The antibody Fv described here covered a largely helical surface of a metalloregulator ArsR/SmtB family transcription factor from an unclassified Microbacterium. Acidic side chains lay along one part of this surface, next to an aromatic ring, with histidines and arginines nearby. All structures and binding effects were predicted by computation, and none was measured in a laboratory.

Target sequence: MTTGMAEVFRALAHEDRLAMLEHLRGARRGQAGVLELAEASDISRFAASHHLGVLRTAGLIVMSKQSHRHLHRVDGTALRAIEDWAYRFDPQENAAHTA

Starting design: VH: EVQLVQSGAEVKKPGASVKVSCKASGYTFTRHSMYWVRQAPGQGLEWIGEIDSAYGKTNFNEKFKSRATLTVDTSTSTAYLELSSLRSEDTAVYYCARIGKDSYWGQGTLVTVSS VL: DIQMTQSPSSLSASVGDRVTITCKASQNVDTIFAWFQQKPGKAPKGLIRSATKLYSGVPSRFSGSGSGTDFTLTISSLQPEDFATYYCQQSYSLPATFGQGTKVEIK

The two are predicted to dock like this:
């Protein structure tokens, strides 16, 4: 979706949000809470909570409750859409299709 | 180099208020929270609260919530703790701290509450 | 509030000794846990964050382990400058709380 794509790109256009996604990729069980993510980006928990909201609204992460805390995990669906879109502009991919 | 420089020692009477300042330098002030911790003479460390330097949002130890005010001035990169209705048991060294991937503490501010 | 209980409350050791201090949280704090060192008349100094990660400039003789409720600080070869009081801290749940401290004295 074109509208959803632009929102996803806007959500990715921030170094702290990129760092959080990278941390989640390497986290045990692929998930982490806000305090661990704040540390990963070297920012306050308040700033981290804001960034997680932006990522969640864009569909880049999902949140689940475990006991008394919220754990966040990457949602690969939005990332796959970006990957598919980006591949359409790859000269190697275009060359392979014409060959 | 990161530095947290606190205001000087204070002597107060019971019932008064005190305002301790903490001037930060050497890092982007608005990326981190400022923590406030106190230590009574001969005692351990007690967390008072924290304030987000960008937006002024706070978390408090409930023990202090009715008497403590945390503020920031981003134009001077300074955090403030104000504690009102002082009692003798509030006599302590008050520290500001920025804790993240690195740990930085102010030098401490002795507040003495006595008649 | 989550209570942090350190063991021992104090200890005496010789230069070169391996020193172990433990901290038990009354509830799970995951790894949102730190160790601090404080010398008399000085502000605390961070030693370890996230239970196991050394702060910058902290000598490699310090190490931390544990998660959940049981944590350990180890000094592999005690040096004269290591006599101090050591505090554990959790910031997983508000209010952030500290242990009561462990005073390390040189014999």
């Amino acid at each position: 979706m074109t509208t959803g794509m632009a929102e996803v790109f806007r959500a990715l256009a921030h170094e702290d949000r990129l760092a959080m996604l990278e941390h989640l990729r390497g986290a045990r069980r692929g998930q982490a809470g806000v305090l661990e993510l704040a540390e990963a980006s070297d920012i306050s928990r308040f700033a981290a909570s804001h960034h997680l909201g932006v990522l969640r609204t864009a569909g880049l992460i999902v949140m689940s409750k475990q006991s008394h805390r919220h754990l966040h995990r990457v949602d690969g669906t939005a990332l796959r859409a970006i990957e598919d879109w980006a591949y359409r502009f790859d000269p190697q991919e275009n060359a392979a299709h014409t060959a | 180099e990161v530095q947290l420089v606190q205001s000087g020692a204070e002597v107060k009477k019971p019932g008064a208020s005190v305002k301790v300042s903490c001037k930060a330098s050497g890092y982007t002030f608005t990326r981190h929270s400022m923590y406030w911790v106190r230590q009574a003479p001969g005692q351990g460390l007690e967390w008072i609260g924290e304030i987000d330097s960008a937006y002024g949002k706070t978390n408090f130890n409930e023990k202090f919530k009715s008497r403590a005010t945390l503020t920031v001035d981003t134009s001077t990169s300074t955090a403030y703790l104000e504690l009102s209705s002082l009692r003798s048991e509030d006599t302590a060294v008050y520290y500001c701290a920025r804790i993240g991937k690195d740990s930085y503490w102010g030098q401490g501010t002795l507040v003495t509450v006595s008649s | 509030d989550i209570q942090m209980t350190q063991s021992p409350s104090s200890l005496s050791a010789s230069v070169g000794d391996r020193v172990t201090i433990t901290c038990k949280a009354s509830q799970n704090v995951d790894t949102i846990f730190a160790w601090f060192q404080q010398k008399p008349g000085k502000a605390p100094k961070g030693l370890i964050r996230s239970a196991t990660k050394l702060y910058s400039g902290v000598p490699s003789r310090f190490s931390g382990s544990g998660s959940g409720t049981d944590f350990t600080l180890t000094i592999s070869s005690l040096q004269p400058e290591d006599f101090a009081t050591y505090y554990c801290q959790q910031s997983y749940s508000l209010p952030a709380t500290f242990g009561q401290g462990t005073k390390v004295e040189i014999k």

Numbering ran sequentially along each chain. Each candidate was compared with the working design, the best one found up to that point.

## Four swaps across both chains

Heavy-chain R31H, H32N and R98F, together with light-chain D30Q, were predicted to bind far worse. Heavy-chain Arg31 and His32, in CDR-H1, had engaged target Asp16 and Asp42 respectively, and light-chain Asp30 had paired with target Arg69. Heavy-chain Arg98 had only grazed target Asp42. No reliable pose emerged, and the loss could not be assigned to one swap.

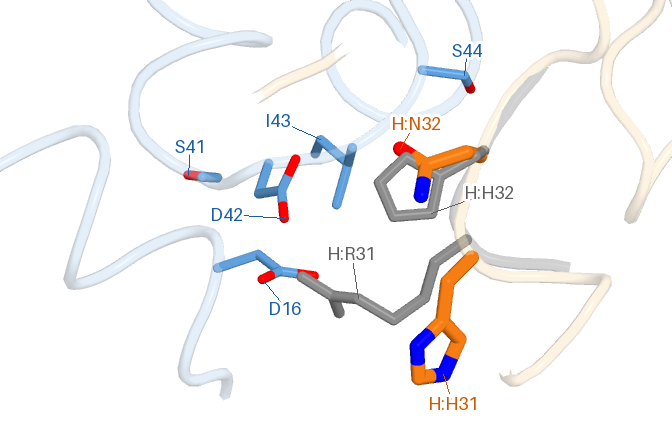
Heavy-chain R31H and H32N overlaid on the earlier pose near target Asp16 and Asp42, with old side chains gray, new ones orange and target residues blue. In every panel, a dashed line is a polar contact in that particular model; some don't hold up in repeat predictions, and the text doesn't count them.

## Lysine at heavy-chain 31

Heavy-chain R31K underperformed in silico, and its placement was uncertain. Arg31 had formed a salt bridge with target Asp16 and hydrogen bonds to the backbone of Ser41 and Ser44. Lysine kept the charge, so arginine's reach and branched hydrogen-bonding group probably mattered too.

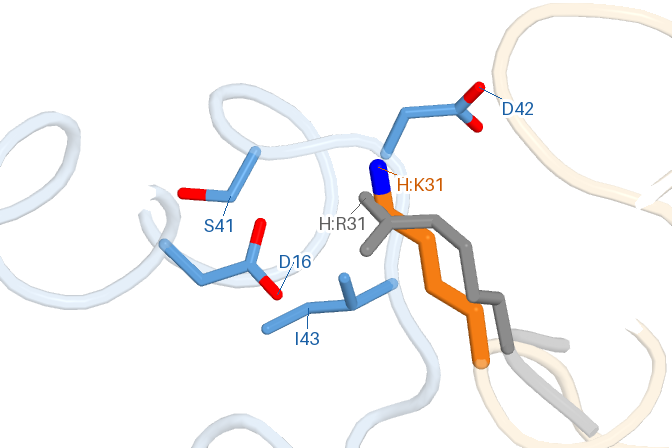
Heavy-chain R31K beside target Asp16 and Ser41.

## Heavy-chain 33 and 101

The predicted effect of heavy-chain S33N with K101R was strongly negative. Ser33 had skimmed target Ser44 and Phe46, while Lys101 in CDR-H3 had lain against Glu39, Ala40 and Asp42. Either larger side chain might have crowded the interface, but no dependable pose was available to show it.

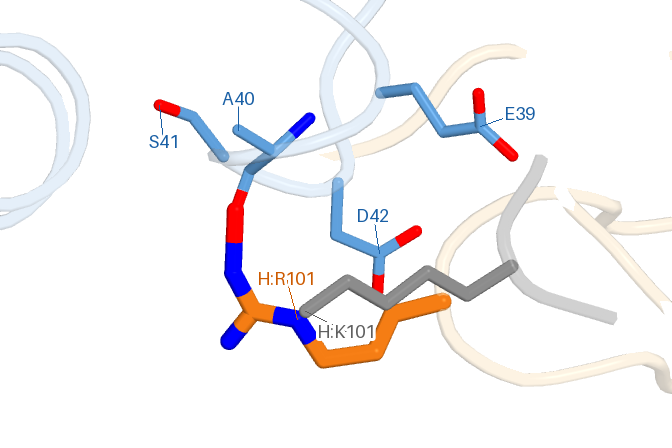
Heavy-chain K101R near target Glu39, Ala40 and Asp42.

## Leucine at light-chain 91

Light-chain S91L, in CDR-L3, was predicted to be neutral and was not kept. Like serine, leucine only brushed target Leu35 and Arg45, while neighboring light-chain Tyr92 lost its hydrogen bond to target His68.

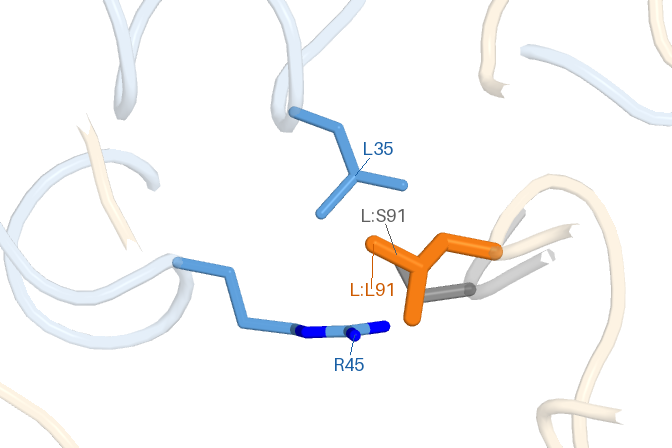
Light-chain S91L beside target Leu35 and Arg45.

## Heavy-chain 31 and light-chain 94

Heavy-chain R31Q with light-chain L94V was computed to be highly unfavorable and could not be placed with confidence. Glutamine lacked the charge to pair with target Asp16, a plausible cause. However, Leu94, which had lightly touched target Arg45, changed at the same time.

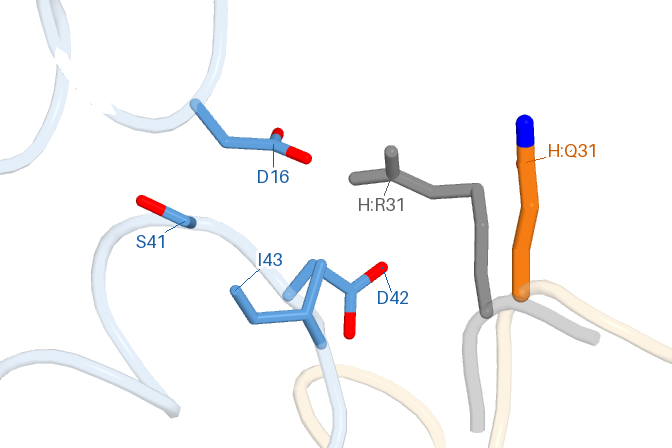
Heavy-chain R31Q overlaid on the earlier pose near target Asp16 and Ser41.

## Two heavy-chain tyrosines

Heavy-chain Y35S with Y55K outperformed the starting design in silico and became the working design. Ser35 gave up tyrosine's faint contact with target Arg45, while Lys55 in CDR-H2 just reached target His50, where tyrosine had made no lasting contact.

Elsewhere in the heavy chain, Ser33 settled against target Phe46, Lys101 lost its backbone hydrogen bond to target Asp42, and Asp102 approached that same acid. These mixed changes did not clearly explain the gain.

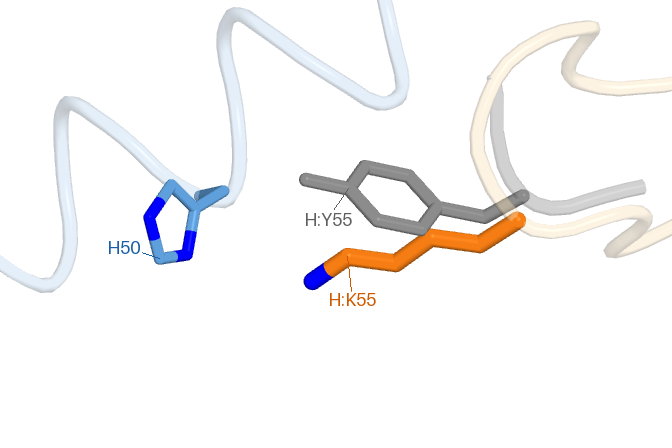
Heavy-chain Y55K near target His50.

## Arginine at heavy-chain 32

Heavy-chain H32R was predicted to be strongly deleterious, and no credible pose was found. His32 had rested on target Asp42 and hydrogen-bonded to its backbone. Although arginine complemented the acid in charge, it probably fitted poorly in the space the compact ring had occupied.

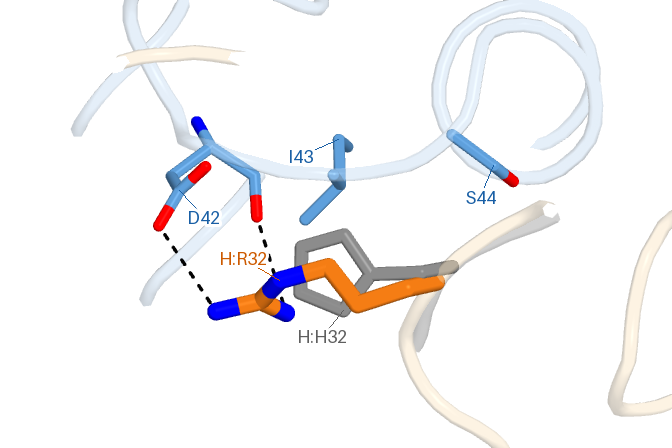
Heavy-chain H32R beside target Asp42, Ile43 and Ser44.

## Three heavy-chain swaps and light-chain 92

Heavy-chain R31F, E50L and G100Y, combined with light-chain Y92D, were predicted to bind much worse. The heavy-chain swaps removed the charges that had paired with target Asp16 and Arg45 and added a ring where glycine had grazed Glu39. Light-chain Tyr92 had lain against target His68 and Arg69. With the pose unresolved, the individual effects remained unknown.

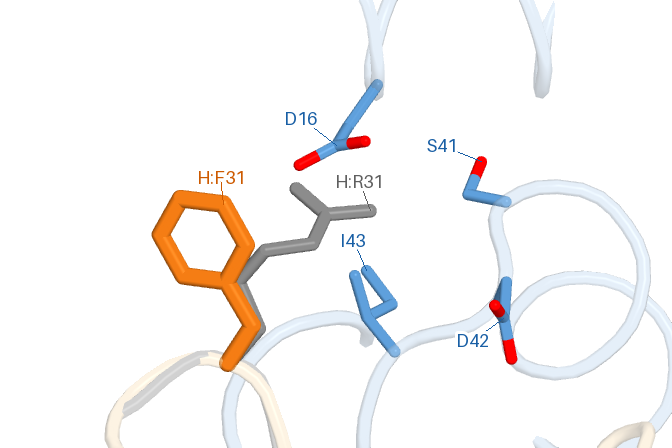
Heavy-chain R31F overlaid on the earlier pose near target Asp16 and Asp42.

## Aspartate at light-chain 92

On its own, light-chain Y92D had a positive predicted effect and was carried forward. Aspartate kept tyrosine's contact with target His68, added a hydrogen bond to it and formed a salt bridge with Arg69. Light-chain Asn28 also gained hydrogen bonds to that arginine. An acid appeared to suit this basic patch, a benefit presumably masked by the heavy-chain swaps in the preceding candidate.

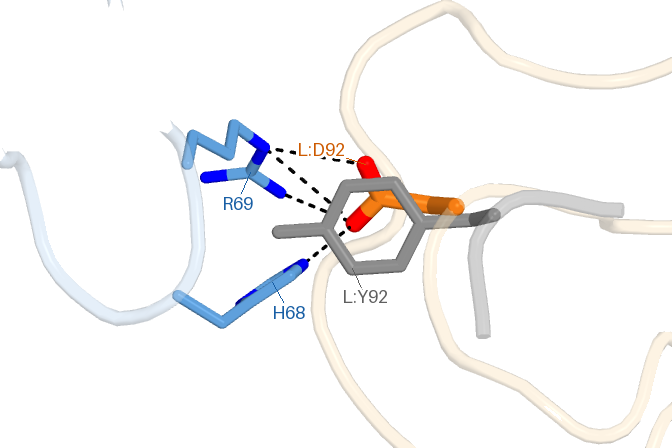
Light-chain Y92D beside target His68 and Arg69.

## Asparagine at heavy-chain 100

Heavy-chain G100N left predicted binding essentially unchanged and was set aside. Asparagine replaced a marginal contact with target Glu39 by a hydrogen bond to the Ile43 backbone. The new bond may only have repaid the cost of removing water from a polar group.

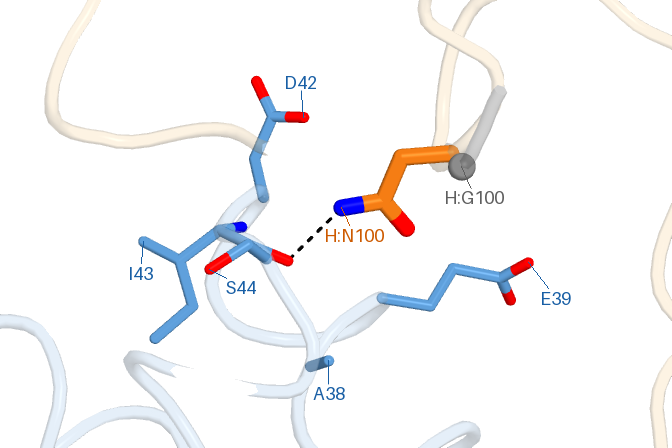
Heavy-chain G100N near target Glu39 and Ile43.

## Aromatic swaps in both CDR2 loops

The candidate carrying heavy-chain I51F and light-chain S50Y underperformed badly in silico. Phe51 lost isoleucine's slight contact with target Phe46. Tyr50 traded serine's hydrogen bond to target Glu39 for packing and backbone hydrogen bonds at Leu35 and Glu36.

Heavy-chain Ser33 and Lys101 stopped packing on target Phe46 and Asp42 respectively, although other contacts formed. The bulky rings may have shifted the fit, but neither was tested alone.

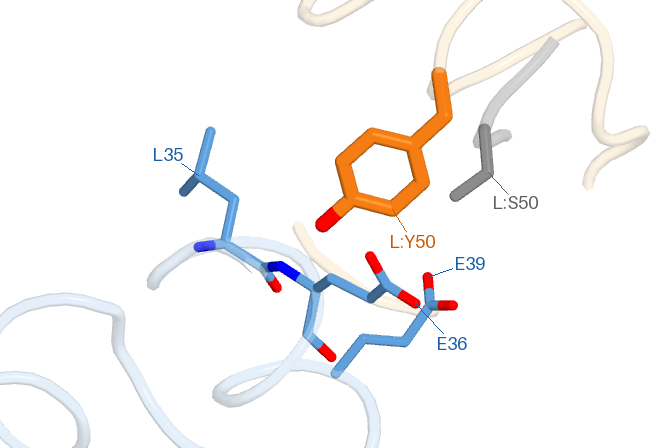
Light-chain S50Y beside target Leu35, Glu36 and Glu39.

## Asparagine at heavy-chain 32

Heavy-chain H32N was computed to be unfavorable. Asparagine preserved the hydrogen bond to the target Asp42 backbone but packed against Ile43 instead. Heavy-chain Arg31 lost its own bond to that backbone, while heavy-chain Arg98 gained a salt bridge with the acid. Taken with the arginine result, this suggested that histidine's shape mattered.

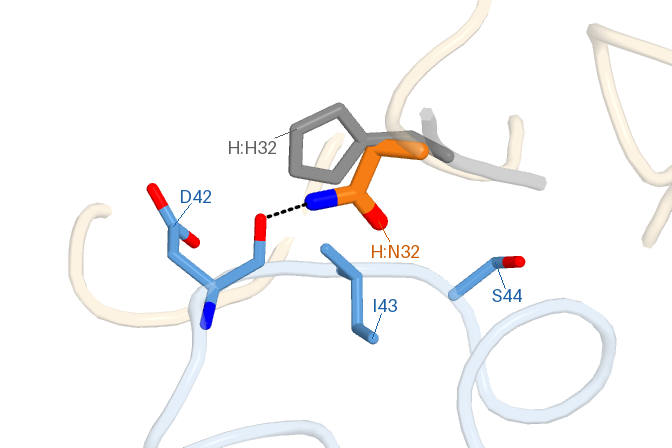
Heavy-chain H32N beside target Asp42 and Ile43.

## Serine at light-chain 52

Light-chain T52S, in CDR-L2, was predicted to be neutral and was not adopted. Neither residue contacted the target consistently, so removing a methyl group presumably mattered little.

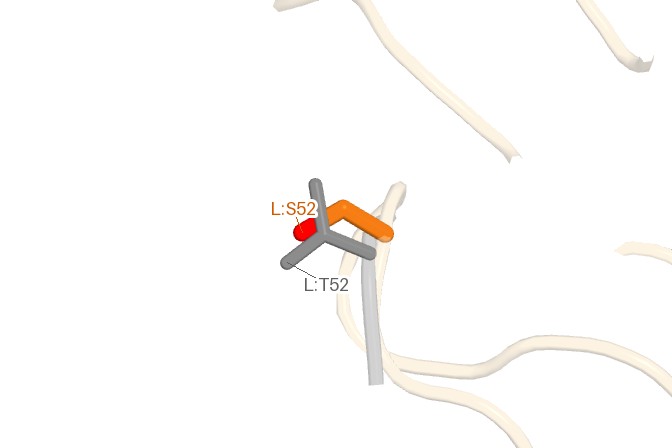
Light-chain T52S, with no target residue near enough to be drawn.

## Isoleucine at heavy-chain 31

For heavy-chain R31I, the predicted effect was sharply negative, with no trustworthy pose. In the working design, Arg31 had packed on target Ile43 in addition to its polar bonds. Isoleucine offered a hydrophobic surface but could neither pair with target Asp16 nor donate side-chain hydrogen bonds.

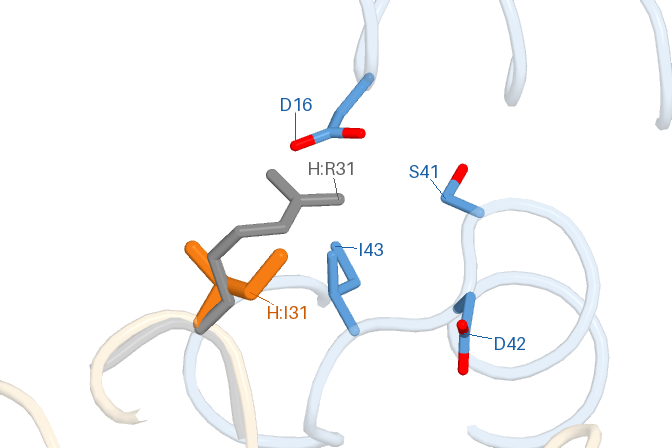
Heavy-chain R31I near target Asp16 and Ile43.

## Threonine at heavy-chain 31

Heavy-chain R31T was predicted to bind far worse, and its position on the target was unresolved. Threonine supplied a hydroxyl but was short and uncharged, and so was unlikely to link target Asp16 with the Ser41 and Asp42 backbone as arginine had.

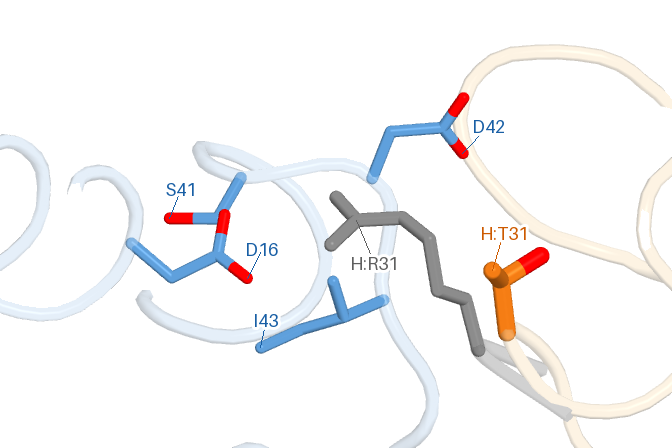
Heavy-chain R31T near target Asp16, Ser41 and Asp42.

## Phenylalanine at light-chain 92

Light-chain D92F was predicted to be deleterious. The ring lay against target Arg69, but aspartate's salt bridge and its contacts with His68 disappeared, as did the hydrogen bonds from light-chain Asn28 to target Arg69. Both aromatic residues tried here ranked below aspartate, suggesting that charge pairing was worth more than ring packing.

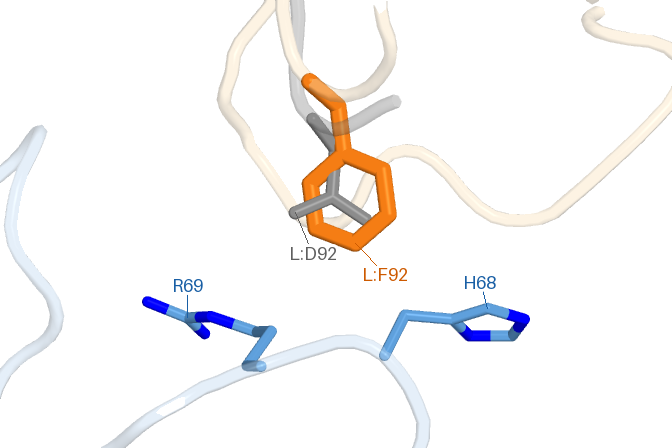
Light-chain D92F beside target His68 and Arg69.

## Heavy-chain 57 and 59, light-chain 32 and 91

Heavy-chain K57E and N59K, with light-chain I32G and S91L, were computed to be favorable, and this candidate became the working design. In CDR-H2, Glu57 maintained the packing on target Phe46 and Lys59 turned a glancing contact with that ring into a fuller one. Light-chain Gly32, like isoleucine, only skimmed target Leu35, while light-chain Leu91 formed a hydrogen bond to target Arg45 through its backbone.

Light-chain Gln27 and Asn28 gained bonds to target His68, and heavy-chain Asp52 to target Ser44. Losses included the salt bridge from heavy-chain Glu50 to target Arg45 and the bond from heavy-chain His32 to the target Asp42 backbone. Because S91L alone had been neutral earlier, glycine may have made room for leucine, but no single swap could be credited.

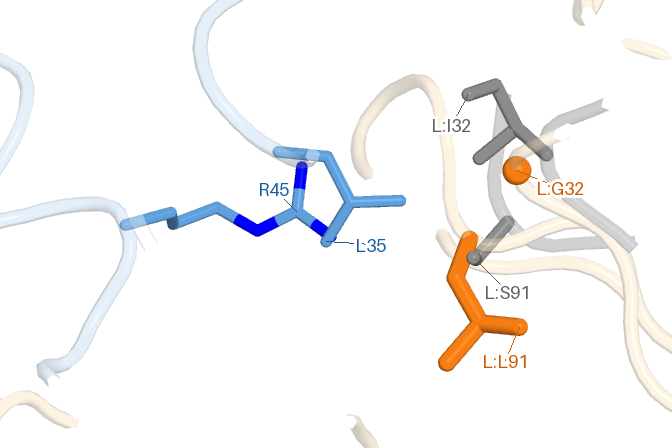
Light-chain S91L and I32G near target Leu35 and Arg45.

## Heavy-chain 51 and 57, light-chain 32 and 91

Heavy-chain I51L and E57D, with light-chain G32A and L91N, had a strongly negative predicted effect. In the heavy chain, Leu51 lost a faint contact with target Phe46, while Asp57 still packed on it. In the light chain, Ala32 still grazed target Leu35 and Asn91 kept the backbone bond to target Arg45, but Gln27 and Asp92 lost hydrogen bonds to target His68 and Arg45 respectively. These modest changes did not fully explain so large a decline.

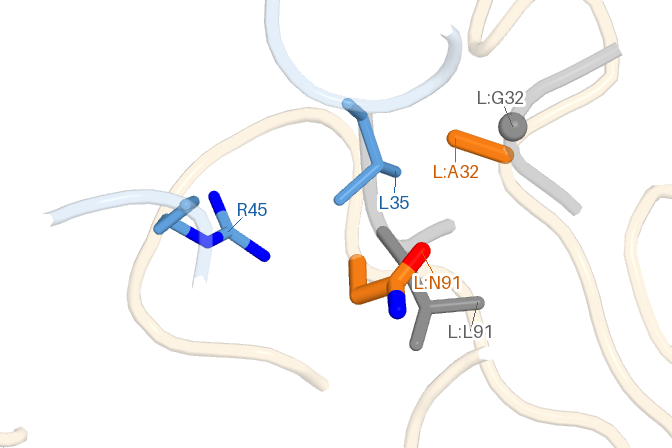
Light-chain L91N and G32A near target Leu35 and Arg45.

## The resulting design

The best design carried heavy-chain Y35S, Y55K, K57E and N59K and light-chain I32G, S91L and Y92D. It was predicted to bind far better than the starting design, with a confidently modelled interface.

Final design: VH: EVQLVQSGAEVKKPGASVKVSCKASGYTFTRHSMSWVRQAPGQGLEWIGEIDSAKGETKFNEKFKSRATLTVDTSTSTAYLELSSLRSEDTAVYYCARIGKDSYWGQGTLVTVSS VL: DIQMTQSPSSLSASVGDRVTITCKASQNVDTGFAWFQQKPGKAPKGLIRSATKLYSGVPSRFSGSGSGTDFTLTISSLQPEDFATYYCQQLDSLPATFGQGTKVEIK

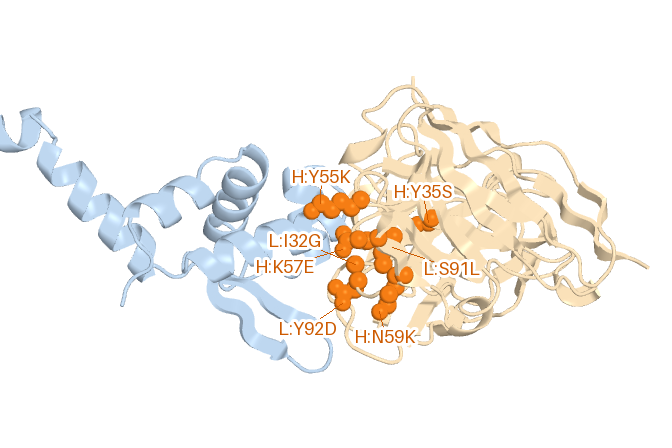
The final complex, with the target pale blue, the binder pale orange and side chains that differ from the start as orange spheres.

The predictions favored arginine at heavy-chain 31, linking target Asp16 to the backbone around Ser41, and histidine at heavy-chain 32 against target Asp42. At light-chain 92 they favored an acid facing target Arg69, with polar residues at light-chain 27 and 28 beside His68. Target Phe46 was covered by heavy-chain 33, 50, 52, 57 and 59, largely through the flanks of polar side chains. Target Arg45 was met by the backbone of light-chain 91 and 92 and by light-chain Leu94. Glycine at light-chain 32 and leucine at 91 were supported only as part of a combination.

The predictions argued against replacing heavy-chain Arg31, even with lysine, exchanging heavy-chain His32 for arginine or asparagine, or placing an aromatic ring at light-chain 92. They also disfavored adding rings at heavy-chain 51 and light-chain 50 together, a candidate that showed that new contacts did not by themselves improve predicted binding.